Side-chain changes in a nanobody modelled against a DUF892 family protein

The target was a DUF892 family protein from Nocardioidaceae.

Target sequence: MSEDTMDDEALHGYLQHHWAGAGAGTSLFRRVAGSHRDPETAATLARLADEVSEDRESLASIMKAVGARPSRIGTVAARVGAELGRLKPNGRILTRPPLTDVIELEALFLAVTGKLAGFELLRSVADTDHRLDVGLLDRLIARTERHRTELARLRLIVGHTRLTGSPAGRQTS

Starting nanobody, numbered sequentially along the chain: QLQLVESGGGLVQAGGSMRLSCAASRNVEFFLAGWHRQAPGKQRELVAKIYGDIIDYADSVKGRFTISRDNTKNTVYLQMNSLKVEDTAVYYCAALPKGSVPLYWGQGTQVTVSS

In silico complex, binder last:
Amino acid sequence: MSEDTMDDEALHGYLQHHWAGAGAGTSLFRRVAGSHRDPETAATLARLADEVSEDRESLASIMKAVGARPSRIGTVAARVGAELGRLKPNGRILTRPPLTDVIELEALFLAVTGKLAGFELLRSVADTDHRLDVGLLDRLIARTERHRTELARLRLIVGHTRLTGSPAGRQTS
Amino acid sequence: QLQLVESGGGLVQAGGSMRLSCAASRNVEFFLAGWHRQAPGKQRELVAKIYGDIIDYADSVKGRFTISRDNTKNTVYLQMNSLKVEDTAVYYCAALPKGSVPLYWGQGTQVTVSS
Repeated sequence: MSEDTMDDEALHGYLQHHWAGAGAGTSLFRRVAGSHRDPETAATLARLADEVSEDRESLASIMKAVGARPSRIGTVAARVGAELGRLKPNGRILTRPPLTDVIELEALFLAVTGKLAGFELLRSVADTDHRLDVGLLDRLIARTERHRTELARLRLIVGHTRLTGSPAGRQTS
Repeated sequence: QLQLVESGGGLVQAGGSMRLSCAASRNVEFFLAGWHRQAPGKQRELVAKIYGDIIDYADSVKGRFTISRDNTKNTVYLQMNSLKVEDTAVYYCAALPKGSVPLYWGQGTQVTVSS
């Protein structure tokens, strides 16, 4: 008869994957907040970027608690960065194309969704491994859900404007 | 409760220089701050923004204007060189202190560039 025990090698690999993603996500948040021209949206993105950076520090603490060392090696950043990395040259206009704002918000939304998935999996196995702080994971999940909700709203508002030339109406609730 | 106060505006001849300052009413750490302007009959537009190490300038002011900040004085600056008549506008400071939810705006300062 065997007992359920944590596979530390698998856990560490999973955490390293998310550590790399968190680094890429933090960088993306900062870049988007810094380049977004609407001041109210940029302010919201700046606040989210700060909170995401704090959550990355919490991930580092989780990794240390299970004996993992954060690594600078990871590949998730390359895929997200390639999707957002360069605006195509227009030949005449070197400014951002209008859809860049929507695409960037969508990438942030997807990144936060992947972050949420990571914390949810860790939370689901926390009863097997008491090195995983349930209270911290619950708080991280709740904050990440709020971030996803905020980004979903912003994406639709900005997307509506870019696709129709008109702001989203108040009638949407 | 936080107030932003712009200063340094006024009348200047084309080709001249002027420095705008935006000071917070109390000690705060800014990590997002910027300047916007509104000329008569036009929409408000971004002039310059600083966020951490990221600085963004409107194309019309690149090479002429420089944004900077001094967190020890809770102040953001806009150095404006080689001023043109089309730079005439009301200039507004916008800033988000660390930990703040709302973005704060100043009341504006007039910059008039005469030929």

All structures and binding outcomes described here were predicted by computation, not measured.

The first mutant carried L32I in the binder's CDR1, where leucine had rested against target A43 and A46. The change was predicted to weaken binding greatly, and no reliable bound structure emerged. Isoleucine is the same size as leucine but branches nearer the backbone, a shape that may have fitted poorly against these helical alanines.

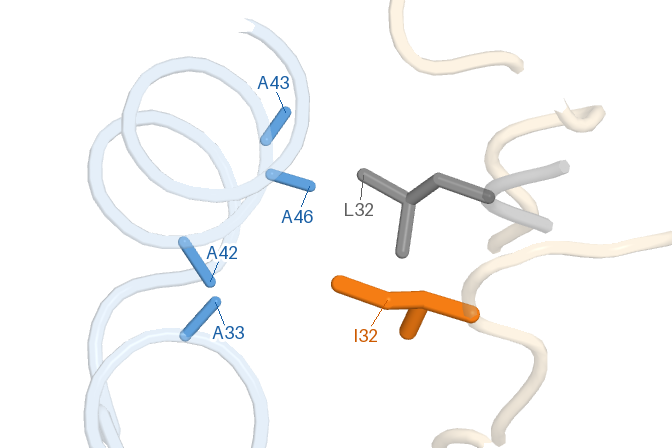
L32I is shown with the old side chain in gray, the new one in orange, and target A33, A42, A43 and A46 in blue. In every panel, a dashed line is a polar contact in that particular model; the description keeps to bonds found in a majority of the models.

In CDR2, I54K replaced an isoleucine that lay against target R30 and G34. This mutant was likely a far poorer binder than the parent sequence, and it could not be placed on the target with confidence. A plausible reason was repulsion between the lysine and target arginines R30 and R31.

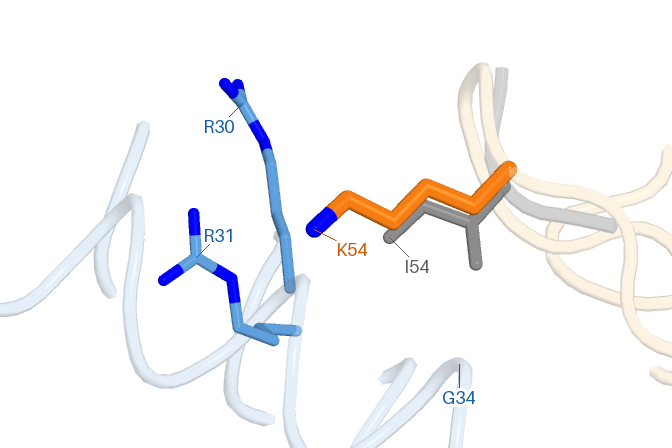
I54K is laid onto the earlier design's pose beside target R30, R31 and G34.

L96W changed a CDR3 leucine that touched target A43. On the prediction, I'd call it a loser for binding by a wide margin. The mutant had no dependable pose, perhaps because the large indole ring could not fit where the binder met the target helix.

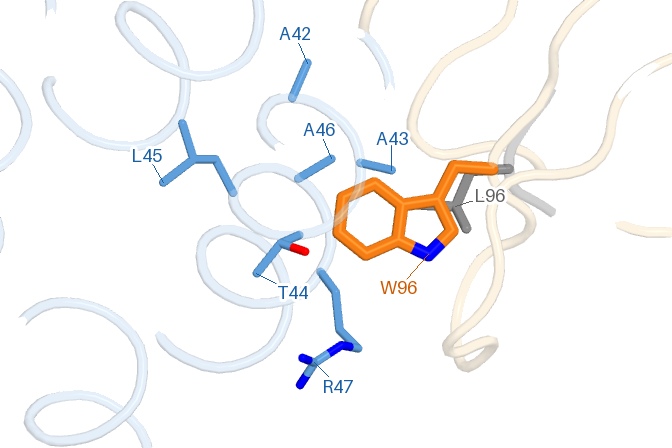
L96W is laid onto the earlier design's pose beside target residues A42 through R47.

L103V shortened another CDR3 leucine, which had spanned target P39, E40 and A43. Under this change, predicted affinity went down sharply, and the binding geometry became uncertain. Valine probably lacked the reach to cover the same patch.

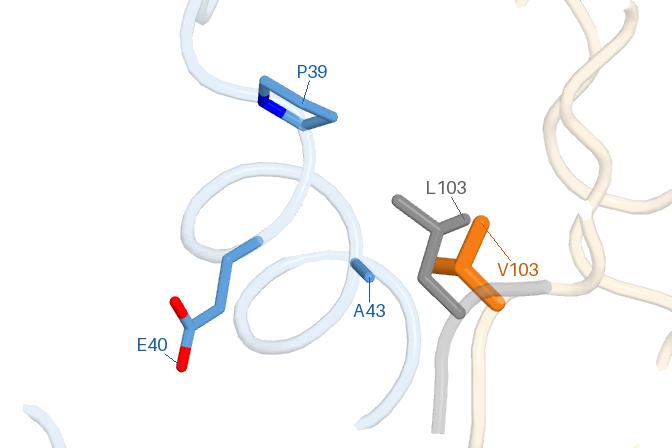
L103V is shown with target P39, E40 and A43.

V101R replaced a CDR3 valine that only grazed target R47. Introducing it into the binder raised the predicted affinity, and it became part of the parent sequence. The new arginine lay against target R47 and made a backbone hydrogen bond to it. These contacts may have helped despite the like charges, or a polar side chain may simply have suited this spot better.

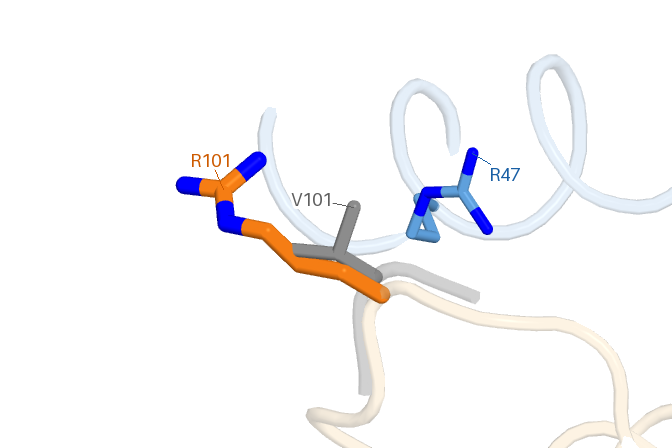
V101R is shown with target R47.

L96Y put tyrosine in place of the binder leucine that sat on target A43. It severely weakened binding in the prediction, leaving no trustworthy pose. As with tryptophan, an aromatic ring was probably too bulky and rigid for the space.

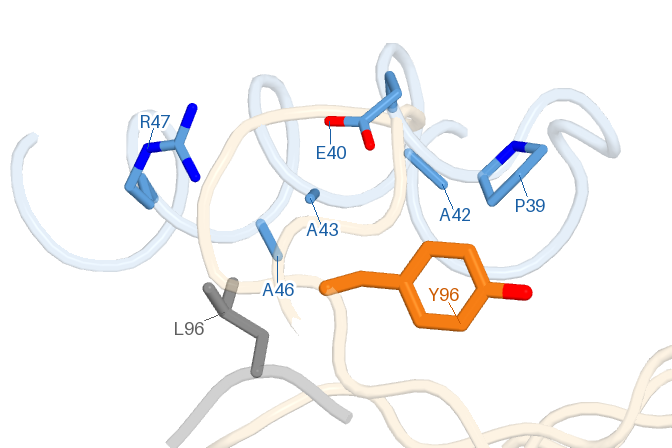
L96Y is laid onto the earlier design's pose near target P39, E40, A42, A43, A46 and R47.

I54Q changed the CDR2 isoleucine, which in the current parent sequence touched target R31 and G34. The mutant was likely on par with the parent sequence and was not carried forward. Glutamine formed a hydrogen bond to the backbone of target R30, possibly making up for the lost packing. Tolerance of a neutral polar residue supported the idea that lysine's problem had been its charge.

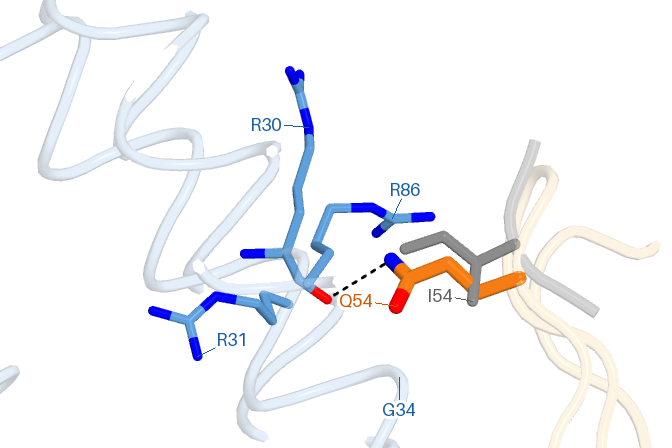
I54Q is shown with target R30, R31, G34 and R86.

Y57W enlarged a CDR2 residue that made a backbone hydrogen bond to target R37. I'd call it neutral for predicted binding, and tyrosine stayed. Tryptophan preserved the hydrogen bond and also leaned on target R92, an extra contact that apparently added little.

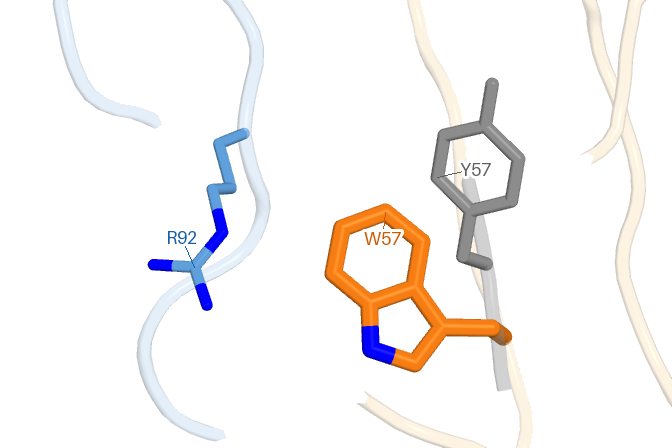
Y57W is shown with target R92.

In CDR1, F31L replaced a phenylalanine that by then made only glancing contact with target D50. Under F31L, computed affinity went up by a large margin, and the change joined V101R in the parent sequence. Leucine settled against target D50, and binder K98 in CDR3 gained a salt bridge to the same aspartate. Removing the rigid ring may have let both loops sit better against the helix.

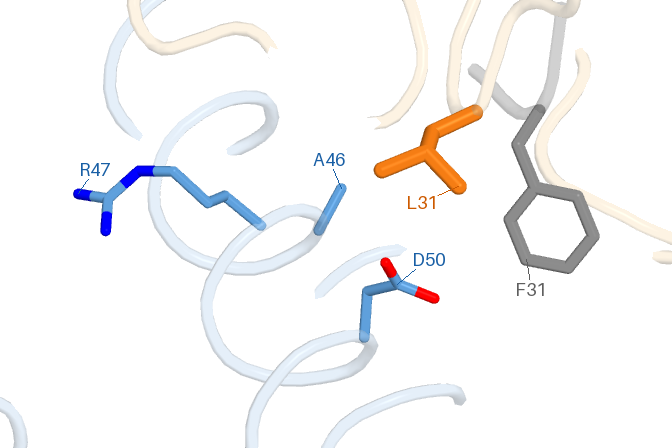
F31L is shown with target A46, R47 and D50.

L96G removed the CDR3 side chain that rested on target A43. Introducing it lowered the expected affinity drastically, and no convincing complex was obtained. Glycine would leave a gap and could loosen the loop. Since larger residues had also fared badly, the position seemed to need something close to leucine's size.

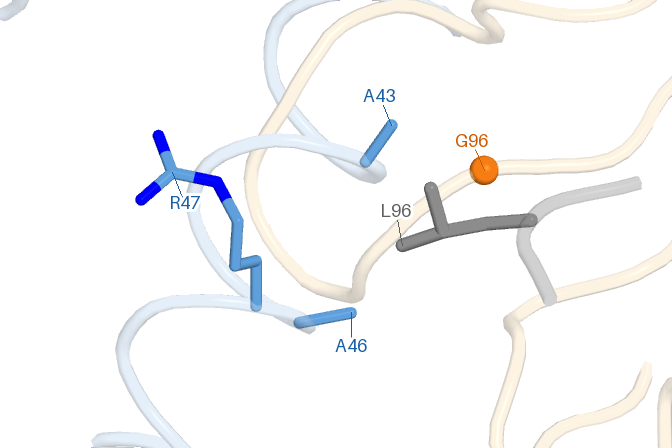
L96G is laid onto the earlier design's pose beside target A43, A46 and R47.

R101T replaced the binder arginine, which lay against target R47 with the two positive charges close together. It left predicted binding essentially unchanged, so arginine was retained. Threonine hardly reached R47, and relief from repulsion may have offset the lost contact. Valine had been similarly out of reach, however, so contacts alone did not explain the pattern at this position.

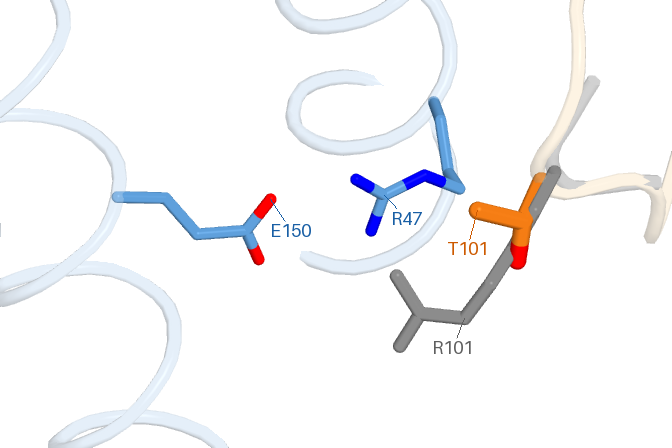
R101T is shown with target R47 and E150.

R101W exchanged the same arginine, alongside target R47, for tryptophan. The result was likely a poorer binder than the parent sequence. Yet tryptophan touched target T44 and R47, binder L31 reached target A46, and binder W105 gained a hydrogen bond to target E40. These added contacts did not account for the loss. A preference for polar residues would fit all the variants here, since arginine and threonine had done better than valine and tryptophan.

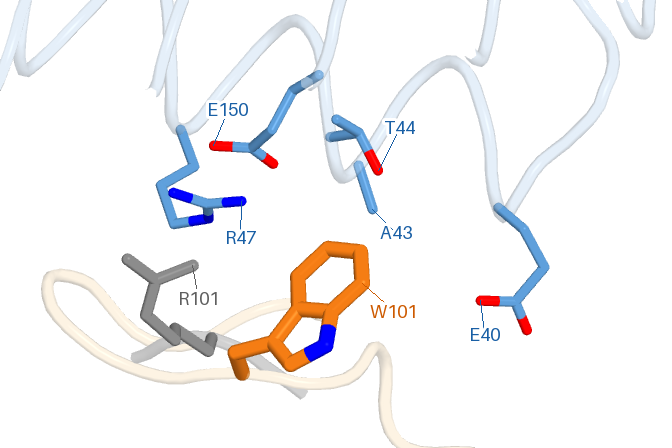
R101W is shown with target E40, A43, T44, R47 and E150.

A58Q lengthened a CDR2 alanine that just brushed target R37. I'd call it neutral for modelled binding, and it was not kept. Glutamine made no more contact than alanine had, suggesting that the position lay at the rim of the interface.

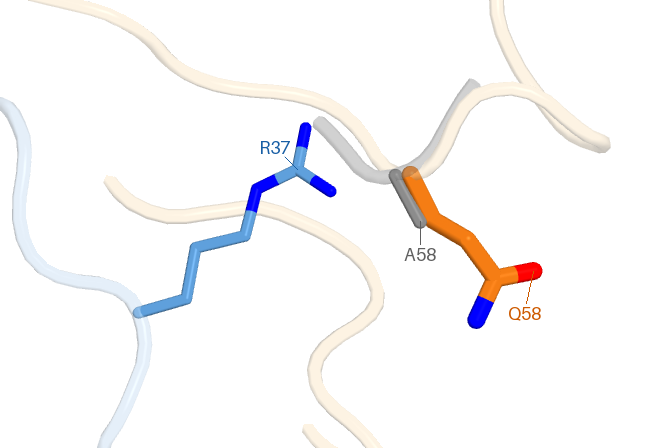
A58Q is shown with target R37.

L31R put a positive charge where the binder's leucine touched target D50. Under this change, predicted affinity held steady, and leucine remained. The arginine lay against target A46 and D50 and formed a salt bridge with D50, but binder K98 lost its own bridge to that residue, and binder L32 lost contact with target A46. The mutant appeared to trade one salt bridge for another.

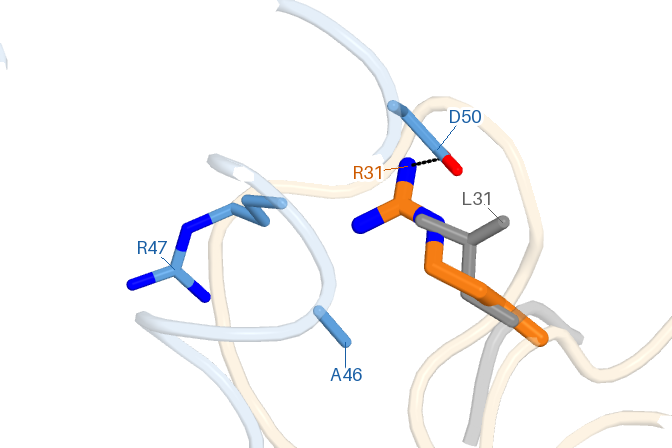
The binder change L31R is shown with target A46, R47 and D50.

L32Q altered the CDR1 leucine, which now covered target A42, A43 and A46. Introducing glutamine lowered the computed affinity. It still touched A42 and A46 but no longer A43. Elsewhere, binder R101 gained a salt bridge to target E150, and binder W105 a hydrogen bond to target E40. The cost of placing a polar amide against nonpolar alanines probably outweighed those gains.

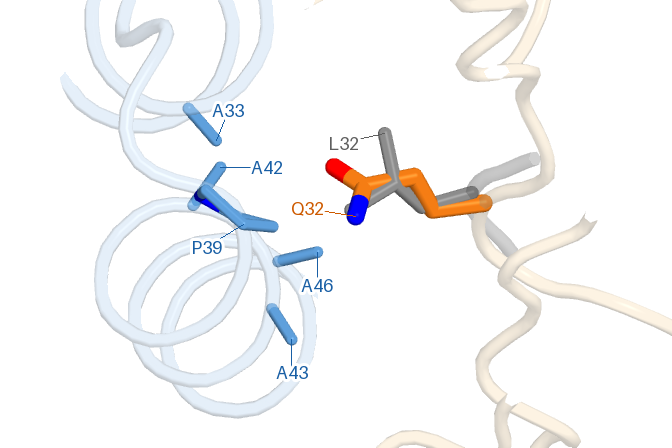
L32Q is shown with target A33, P39, A42, A43 and A46.

D56E lengthened a CDR2 aspartate that sat against target R37 and formed a salt bridge with it. The change was predicted to weaken binding. Glutamate touched target S35 instead, and the bridge was gone. Although the charge was the same, the extra methylene seemed to carry the carboxylate out of position.

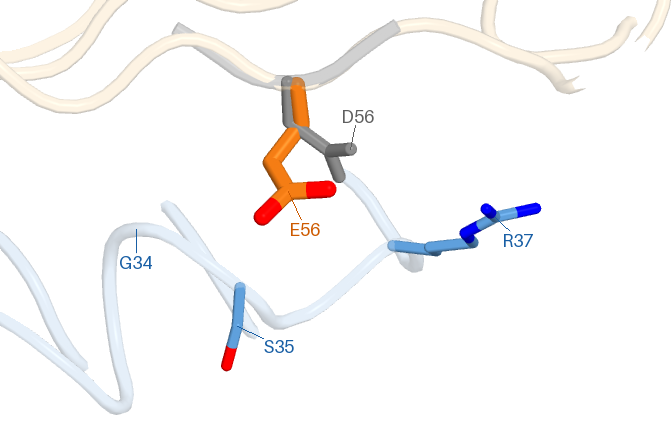
D56E is shown with target G34, S35 and R37.

The best design overall was F31L/V101R. It was predicted to bind far better than the starting nanobody, with moderate confidence in the modelled interface.

Final sequence: QLQLVESGGGLVQAGGSMRLSCAASRNVEFLLAGWHRQAPGKQRELVAKIYGDIIDYADSVKGRFTISRDNTKNTVYLQMNSLKVEDTAVYYCAALPKGSRPLYWGQGTQVTVSS

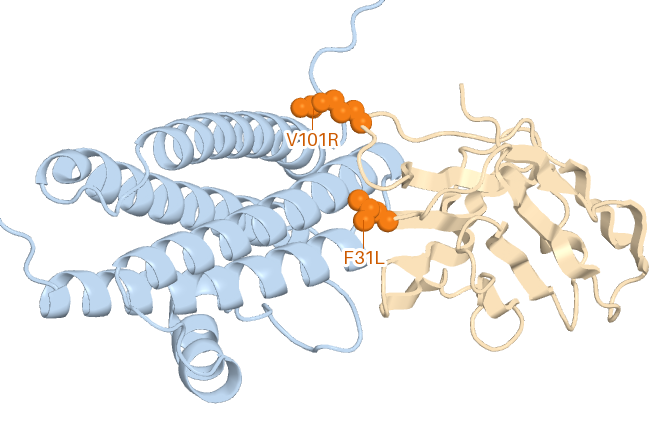
The final complex is shown with the target in pale blue, the binder in pale orange, and the F31L/V101R side chains as orange spheres.

The predictions favored a binder that fitted closely against the target's helical surface from P39 to D50. Leucines at binder positions 32, 96 and 103 carried much of this fit, all meeting target A43, and every replacement tried for them was unfavorable. On the neighboring target loop, R37 was better matched by aspartate than by glutamate at binder position 56. Other binder residues contributed contacts but were never varied: K49 hydrogen-bonded to the backbone of target A33, G34 and H36, Y51 lay across target R30, A33, G34 and A46, framework H36 and W105 met target P39, and framework L46 met target R37.

Around that core, the predictions favored leucine or arginine over phenylalanine at binder position 31, with a salt bridge to target D50 from either that arginine or binder K98. They also favored a polar residue, arginine or threonine, at binder position 101 and an uncharged one at 54, while positions 57 and 58 tolerated the changes tried. The choices to avoid were aromatic rings or glycine at 96, a beta-branched residue at 32 or 103, a polar amide at 32, lysine at 54, a longer acid at 56, and valine or tryptophan at 101.